Designing a minibinder against a cyanobacterial DUF3598 protein

How does a small protein grip a surface where oily and charged groups sit side by side? Covering a hydrophobic patch is favorable, but taking water away from a charge is costly unless a partner replaces it. That is the problem posed by our target, a DUF3598 domain-containing protein from Cyanophyceae, at a site built mostly from strands. Every structure and binding effect here is predicted by computation, not measured.

The target sequence is: MSEIANYQVFPKHVGHWEGTVRFLDAQLQETKHYKINQEFAAVAGKWVITNTYGFADGTSLTHSFDVIPTGKGQVEVHSTEARFSETRMKAGEYGEDTVIFQVINSTTGHIQESETITLIQENSAALPQKRVRTAQLFQPDGVFKGLLVIEERRIS

The starting binder, 68 residues long, is: PPPPRMSPPERDMLRRLEDLVDDYLDNGAGAFDAISDDEEEIVFILFYLSRNFPDNDEVRDAAARFFR

In silico complex, binder last:
């Protein structure tokens, strides 16, 4: 098992992020958006992601994920939530600023989500202050469902 | 004092909630960051019923099942 200090991109995500999730349907029309706050924390040889989504009526929903290093810039992602019980989630680092993340349906083997996550360095700050996440989404049978566009700024 | 009684429309909301949570637990194939309309509806109903019936065991059970 690789030590998290040996990764190049995942450590740069550590912190607290705030932004907006926009969903575009299969005709590329934005039909839904909501707020996201994400904590990305290093904990005992892994990372833990906590996402809180905020909705227009003032309600919210929180999801939590373990990000477990598997070596060579790769990770497995795990959640105890039932909505992810039939999925395998994994990601890898590419270059100095990019992570590619995938959600794979365990029953069908189809990719349900393929996400590119890019850190944006805007100045000479030690840590990137912005990131962009874009994802293609698919139904369990492989039919294109739409896109996510997620723009986030570091708040700590 | 005794707990407040749910009105017939509020009982219908609880039934709807239980059905939505059942479907959510059965359908396990989610996407990261893609929050469904059903999940938003679950959250809305739980917010309403938990606030108005904080000691109701059926509402507490539905919440525990959704968040487990």
């Amino acid at each position: 098992m690789s030590e998290i200090a040996n990764y190049q991109v995942f450590p740069k995500h550590v912190g607290h992020w705030e932004g907006t999730v926009r969903f575009l349907d299969a005709q590329l029309q934005e039909t839904k958006h909501y707020k996201i706050n994400q904590e990305f924390a290093a904990v005992a040889g892994k990372w833990v992601i906590t996402n809180t989504y905020g909705f227009a009526d003032g309600t919210s929903l929180t999801h939590s994920f373990d990000v477990i290093p598997t070596g060579k810039g790769q990770v497995e992602v795990h959640s105890t939530e039932a909505r992810f019980s039939e999925t395998r989630m994994k990601a890898g680092e590419y270059g100095e600023d990019t992570v590619i993340f995938q959600v794979i349906n365990s029953t069908t083997g189809h990719i349900q989500e393929s996400e590119t996550i890019t850190l944006i360095q805007e100045n000479s700050a030690a840590l990137p202050q912005k990131r962009v996440r874009t994802a293609q989404l698919f139904q369990p049978d492989g039919v294109f469902k739409g896109l996510l566009v997620i723009e986030e700024r570091r708040i700590s | 004092p005794p707990p407040p009684r749910m009105s017939p429309p509020e009982r219908d909301m609880l039934r709807r909630l239980e059905d939505l949570v059942d479907d959510y637990l059965d359908n396990g194939a989610g996407a990261f960051d893609a929050i469904s309309d059903d999940e938003e509806e679950i959250v809305f109903i739980l917010f309403y019923l938990s606030r108005n019936f904080p000691d109701n065991d059926e509402v507490r059970d539905a919440a525990a099942r959704f968040f487990r």

Each mutant is made from the working design, the best binder so far, and its mutations are kept only if computed binding goes up.

We begin with tyrosine 24 to methionine, glycine 30 to asparagine and phenylalanine 44 to methionine. The binder's Tyr24, in helix 1, rests against target Arg83; its loop residue Gly30 hydrogen-bonds to target Arg83 and Gln112; and its Phe44, in helix 2, grazes target Asp57. Computed binding goes down. No reliable complex emerges, so the cause stays open.

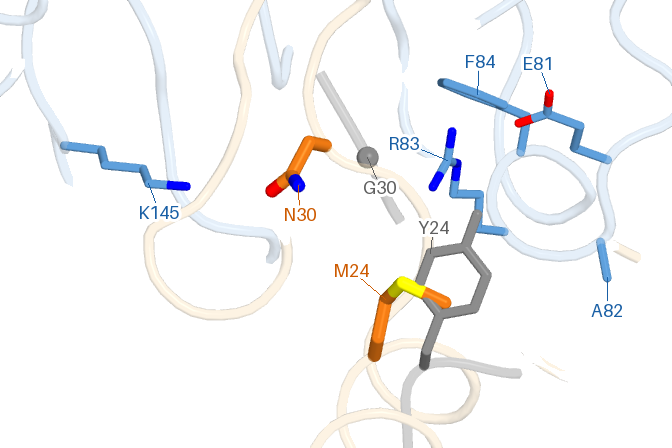
Glycine 30 to asparagine and tyrosine 24 to methionine near target Arg83, with old side chains gray, new ones orange and target residues blue. Here and below, any dashes link polar atoms that lie close in one sampled model; a bond that most other predictions lack is treated as absent in the text.

Next come isoleucine 35 to leucine, glutamate 39 to arginine and glutamate 40 to aspartate. In the binder's loop, Ile35 lies against target Tyr34, Tyr53, Phe55 and Leu61, while the helix 2 glutamates pair with target Arg83 and Lys32, respectively. Computed binding falls sharply, and the binder's placement becomes uncertain. One arginine facing another may contribute.

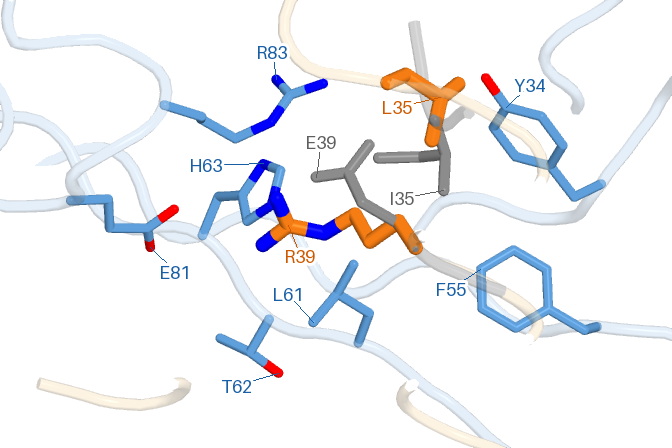
Isoleucine 35 to leucine and glutamate 39 to arginine, overlaid on the earlier pose, near target Phe55 and Arg83.

Now take glycine 28 to glutamine, alanine 31 to valine and phenylalanine 32 to aspartate, all in the loop. The glycine skims a target loop, the alanine meets target Arg83 and Glu113, and the ring sits among target Ile49, Phe65 and Phe101. Computed binding drops steeply, with no trustworthy pose. A carboxylate probably suits that oily pocket poorly.

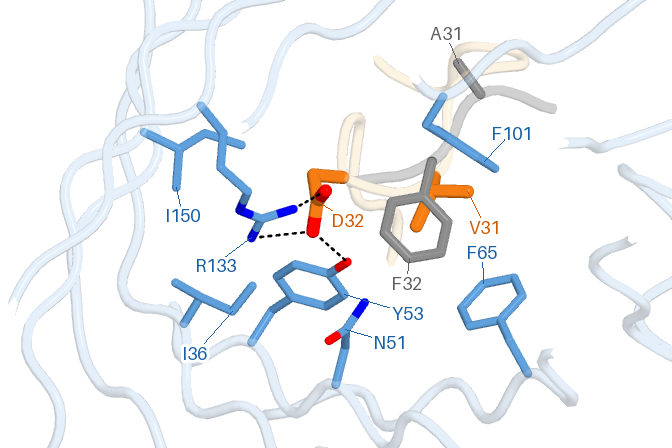
Phenylalanine 32 to aspartate and alanine 31 to valine, with target Phe65 and Phe101.

Another loop mutant combines phenylalanine 32 to lysine, alanine 34 to methionine and isoleucine 35 to methionine. The alanine touches target Leu148 and Arg83, and the other two occupy their aromatic patches. Computed binding goes far down, leaving the geometry unresolved. Burying a charge is again a plausible cost.

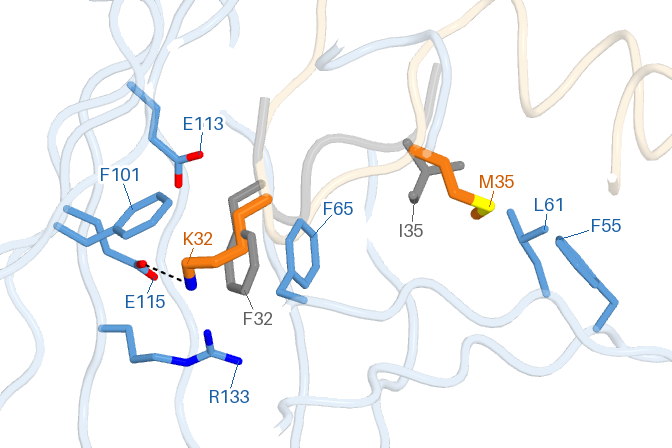
Phenylalanine 32 to lysine and isoleucine 35 to methionine, with target Phe55, Phe65 and Phe101.

Consider isoleucine 35 to tryptophan, aspartate 37 to histidine and glutamate 40 to isoleucine. Both acids form salt bridges with target Lys32, beside the isoleucine's patch. The loss in computed binding is large, and no dependable structure results. Tryptophan may crowd the patch just as the lysine loses its partners.

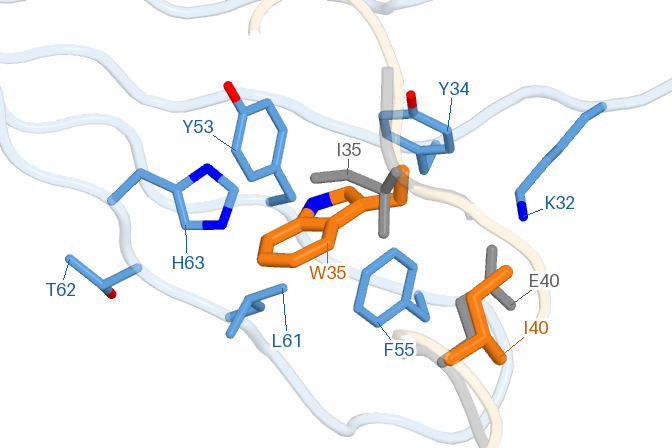
Isoleucine 35 to tryptophan and glutamate 40 to isoleucine, overlaid on the earlier pose, near target Lys32 and Phe55.

A single mutation follows, alanine 31 to glycine, removing a methyl group that presses on target Glu113. Computed binding goes up, and this becomes the working design. The backbone bond to target Arg83 survives. The binder's Phe32 gains a backbone bond to target Tyr53 but leaves target Ile49, and binder Gly30 loses its hydrogen bonds. Glycine seems to let the loop settle differently.

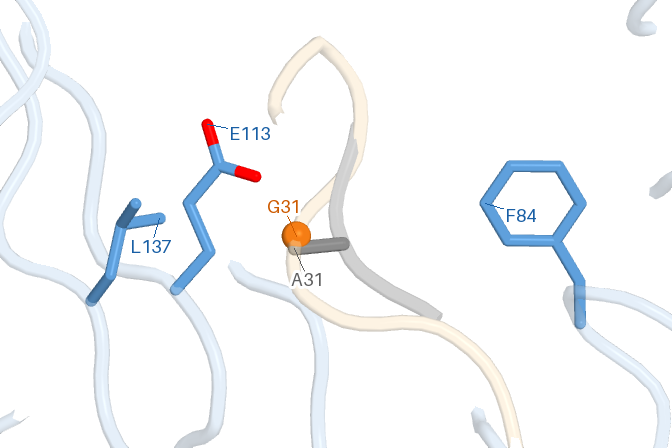
Alanine 31 to glycine, beside target Glu113 and Leu137.

On that background we have aspartate 12 to alanine, alanine 34 to glutamate and glutamate 40 to glutamine. The aspartate, in helix 1, has no lasting target contact; the alanine touches target Leu148; the glutamate meets target Lys32 and Phe55. Computed binding rises, and all three are kept. The binder's Glu34 now lies along target Leu137 and pairs with target Lys145, which may outweigh the salt bridge lost at position 40.

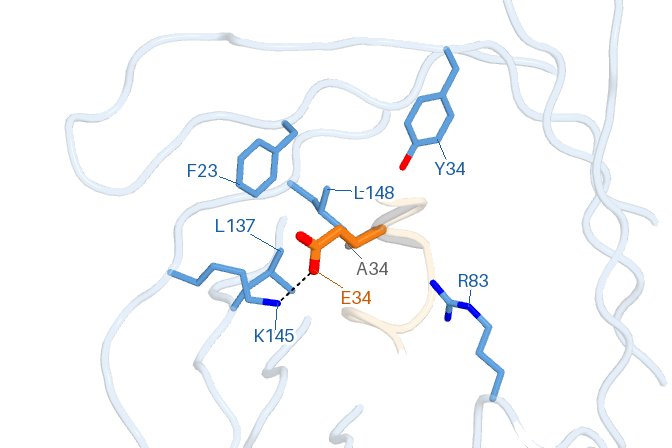
Alanine 34 to glutamate, with target Leu137, Lys145 and Leu148.

What about phenylalanine 67 to isoleucine? This helix 3 ring leans on target Leu61. Computed binding declines. Isoleucine gives up that contact and only brushes target Glu81, suggesting that the ring's reach matters.

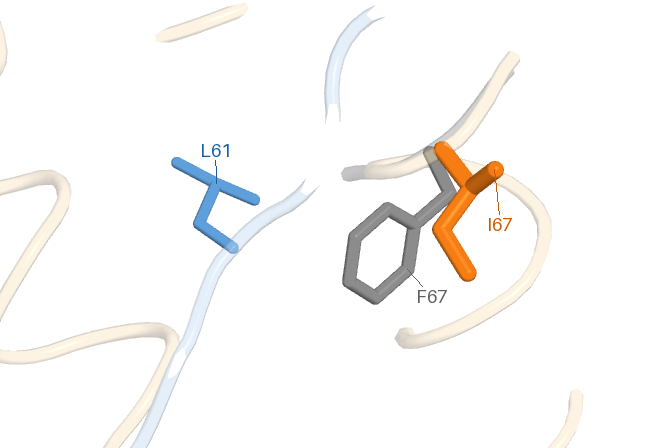
Phenylalanine 67 to isoleucine, beside target Leu61.

The next mutant carries phenylalanine 32 to tyrosine, serine 36 to threonine and phenylalanine 47 to histidine. The first ring contacts target Phe65, Met89 and Phe101, the serine grazes target Lys32, and the second ring, in helix 2, covers target Thr59. Computed binding holds about level, so the working design stays. Tyrosine adds a hydrogen bond to target Asn51 but loses the backbone bond to target Tyr53, perhaps an even trade.

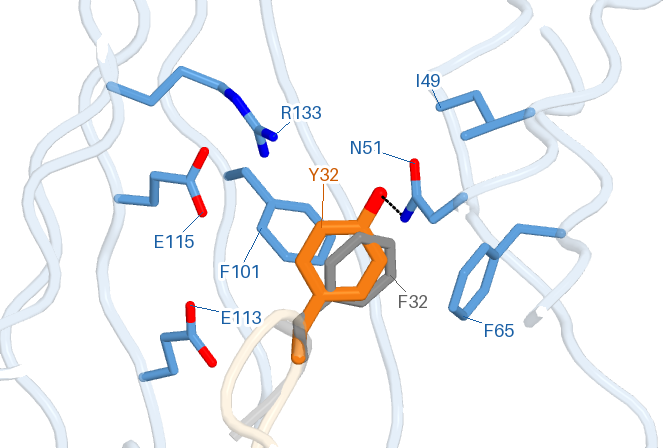
Phenylalanine 32 to tyrosine, with target Asn51, Phe65 and Phe101.

Now we try glutamate 34 to leucine, glutamate 39 to aspartate and glutamine 40 to glutamate. Their target partners include Lys145, Arg83 and Phe55, respectively. Computed binding plunges. Leucine finds target Phe23, Leu137 and Leu148, and both new acids form salt bridges. Apparently this cannot replace what is lost, including the pairing with target Lys145 and binder Gly31's bond to target Arg83.

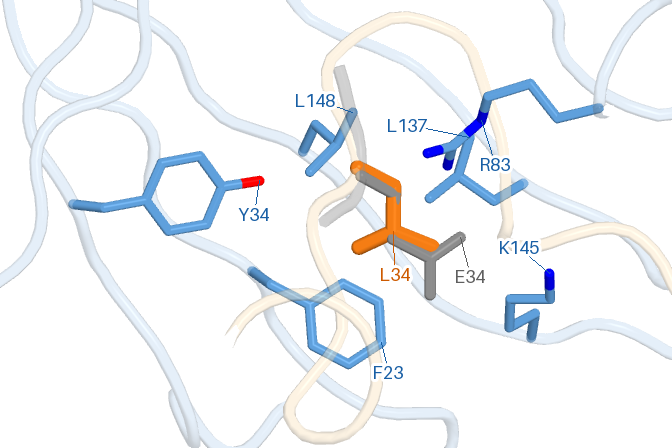
Glutamate 34 to leucine, among target Phe23, Leu137 and Lys145.

Then come tyrosine 24 to phenylalanine, phenylalanine 32 to methionine and isoleucine 35 to valine, at the contacts with target Arg83 and the two aromatic patches. Computed binding is essentially unchanged, and none is kept. Methionine still reaches target Phe65 and Phe101, and valine retains isoleucine's packing partners, so these hydrophobic substitutes appear tolerable.

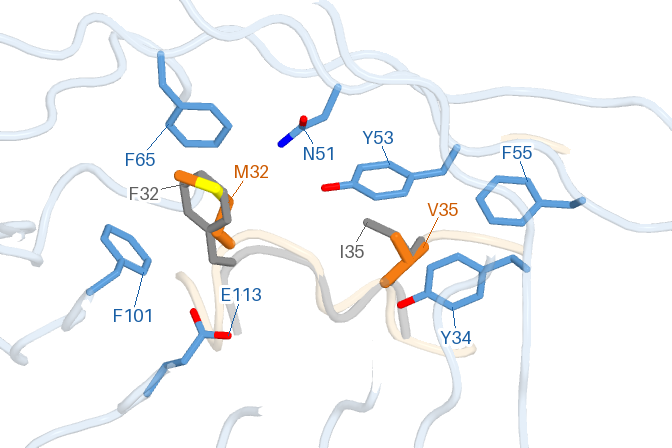
Phenylalanine 32 to methionine and isoleucine 35 to valine, with target Tyr53, Phe55 and Phe65.

Take glutamate 34 to asparagine, glutamate 39 to tyrosine and valine 43 to isoleucine. The acids pair with target Lys145 and Arg83, and the helix 2 valine touches target Leu61. Computed binding goes down a long way, and the binder cannot be placed with confidence. Removing both charges is a likely reason.

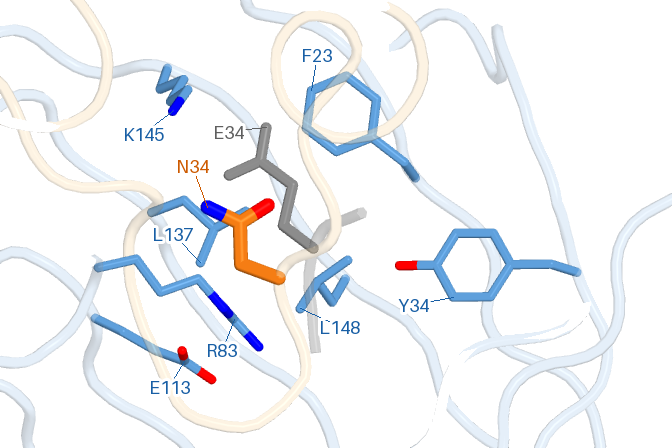
Glutamate 34 to asparagine, near target Arg83 and Lys145.

Next are alanine 29 to glycine, phenylalanine 32 to tyrosine and phenylalanine 47 to aspartate. The old residues rest on target Arg83, the pocket around target Phe65, and target Thr59. Computed binding goes up, and all three join the working design. Tyrosine bonds to target Asn51, this time keeping its backbone bond to target Tyr53. The aspartate retains the threonine contact, and binder Gly30 gains a bond to target Arg83. Since tyrosine also appears in a neutral mutant, it cannot take sole credit.

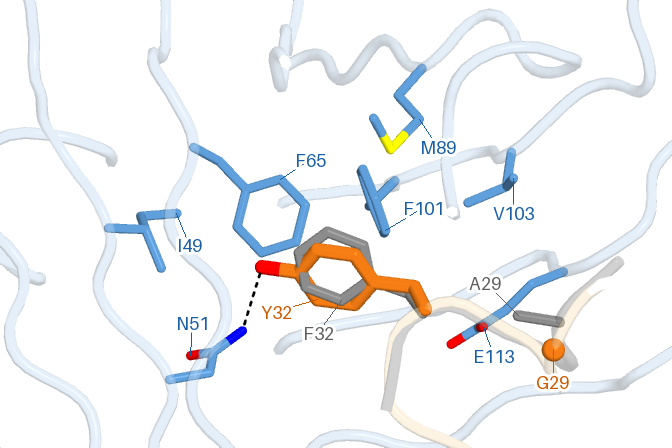
Phenylalanine 32 to tyrosine and alanine 29 to glycine, with target Asn51, Phe65 and Phe101.

We turn to aspartate 33 to glycine, glutamate 34 to serine and glutamate 39 to aspartate. These acids pair with target Arg133, Lys145 and Arg83, and the first also hydrogen-bonds to target Tyr53. A steep fall in computed binding follows, without a credible pose. Stripping the loop of its charged anchors could explain it.

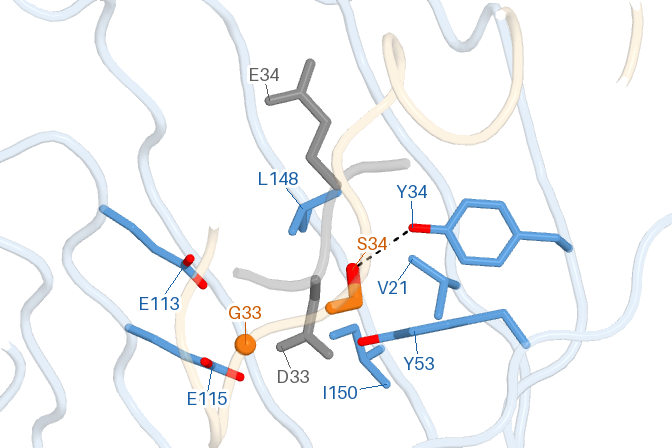
Aspartate 33 to glycine and glutamate 34 to serine, with target Tyr34, Tyr53 and Ile150.

Another mutant brings isoleucine 35 to glutamate, serine 36 to glutamate and phenylalanine 44 to tryptophan. The isoleucine fills its aromatic patch, the serine skims target Lys32, and the ring lies against target Asp57. Computed binding sinks dramatically, and the arrangement is unclear. A charge on the hydrophobic patch is a natural suspect.

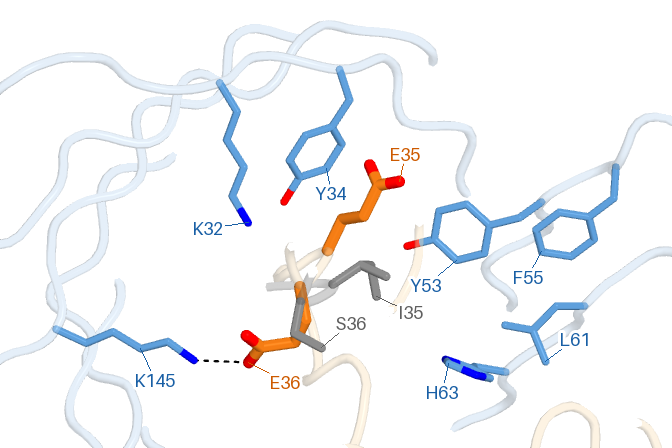
Isoleucine 35 to glutamate and serine 36 to glutamate, near target Lys32, Tyr53 and Phe55.

Outside the central loop, we try tyrosine 24 to phenylalanine, asparagine 56 to serine and phenylalanine 67 to lysine. The tyrosine now just grazes target Arg83, the asparagine has no stable partner, and the phenylalanine meets target Leu61. Computed binding goes down. Lysine pairs with target Glu81 and bonds to the backbone of target Thr62, but as with isoleucine here, losing the leucine contact seems costly.

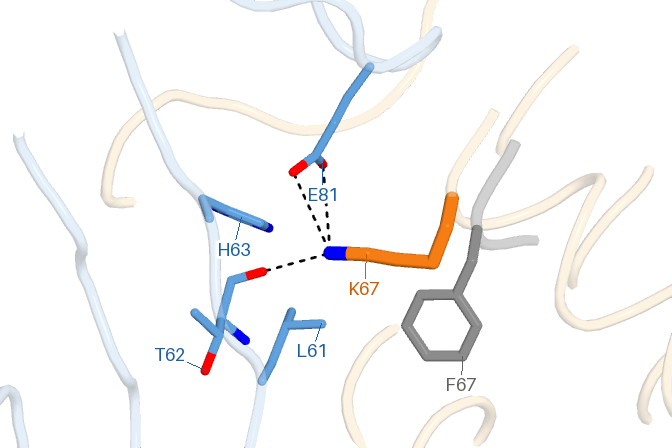
Phenylalanine 67 to lysine, with target Leu61, Thr62 and Glu81.

Now consider glycine 30 to isoleucine, glutamate 34 to aspartate and phenylalanine 66 to lysine. The glycine bonds to target Arg83, the glutamate pairs with target Lys145, and the ring brushes target Leu61. Computed binding drops heavily. Aspartate keeps the salt bridge, lysine pairs with target Glu81, and isoleucine reaches target Gln112 and Pro140. Yet binder Tyr32 loses its bonds to target Asn51 and Tyr53, hinting at a displaced loop.

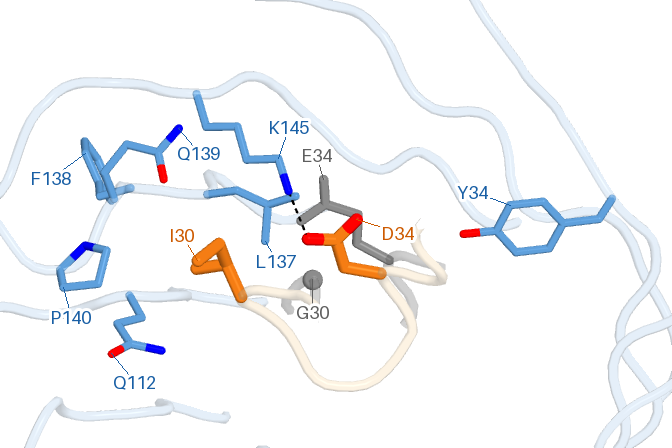
Glutamate 34 to aspartate and glycine 30 to isoleucine, with target Gln112, Pro140 and Lys145.

Here are aspartate 33 to asparagine, glutamine 40 to isoleucine and arginine 68 to tryptophan. The aspartate pairs with target Arg133 but sits near the like charges of target Glu113 and Glu115; the others contact target Phe55 and Ala82. Computed binding decreases. Asparagine hydrogen-bonds to those charged neighbors but forfeits the salt bridge, and tryptophan loses the backbone bond to target Ala82. Either loss might outweigh the relieved repulsion.

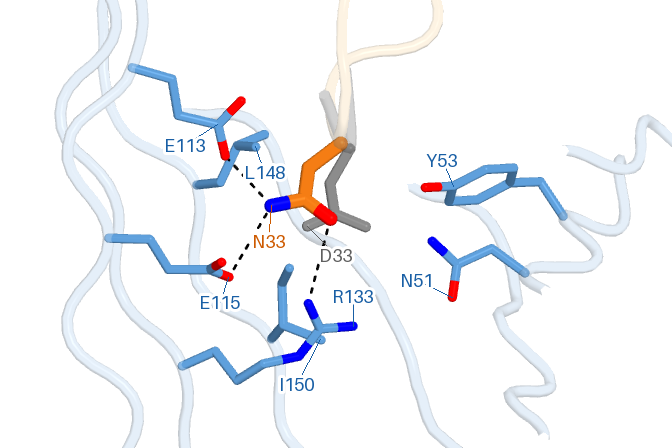
Aspartate 33 to asparagine, among target Glu113, Glu115 and Arg133.

We move to glycine 31 to asparagine, aspartate 47 to proline and arginine 68 to asparagine, at contacts with target Arg83, Thr59 and Ala82. Computed binding goes far down. Binder Asn31 reaches target Leu137, but the loop's hydrogen bonds rearrange and the other two positions lose contact. Added bulk may shift the loop, and proline may disturb helix 2.

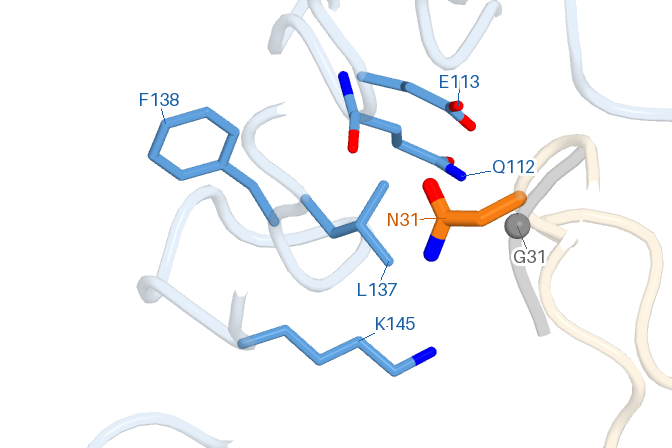
Glycine 31 to asparagine, near target Gln112, Glu113 and Leu137.

The best design overall therefore carries Ala12, Gly29, Gly31, Tyr32, Glu34, Gln40 and Asp47. Its computed binding is far above the starting binder's, and its interface is confidently predicted.

Its sequence is: PPPPRMSPPERAMLRRLEDLVDDYLDNGGGGYDEISDDEQEIVFILDYLSRNFPDNDEVRDAAARFFR

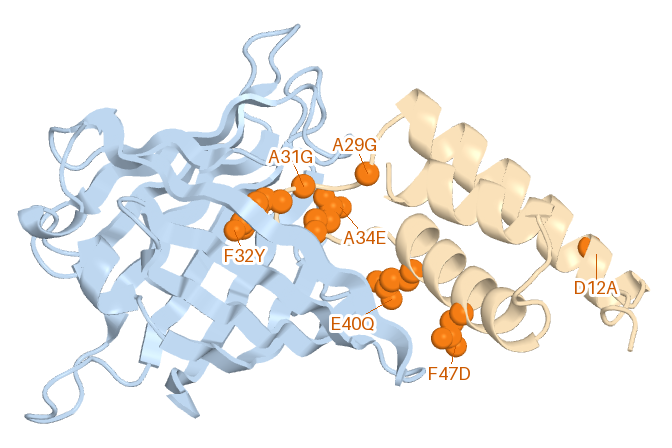
The final complex, with the target pale blue, the binder pale orange and side chains that differ from the start as orange spheres.

What does this target want? The predictions favor a binder loop, positions 30 to 35, that matches each patch in turn. Gly30 and Gly31 offer their backbone to target Arg83. Position 32 needs a sizable uncharged side chain against target Phe65 and Phe101, with tyrosine also reaching target Asn51. The binder's Asp33 and Glu34 answer target Arg133 and Lys145, and position 35 suits isoleucine or valine. Around the loop, the favored design keeps Asp37 and Glu39 opposite target Lys32 and Arg83, and its Phe67 on target Leu61.

The predictions discourage bulk at 30 and 31, charge at 32 or 35, replacing the loop's acids and removing the ring at 67. Only the preferences at 31 and 67 rest on single mutations; the rest are inferred from mutations made together.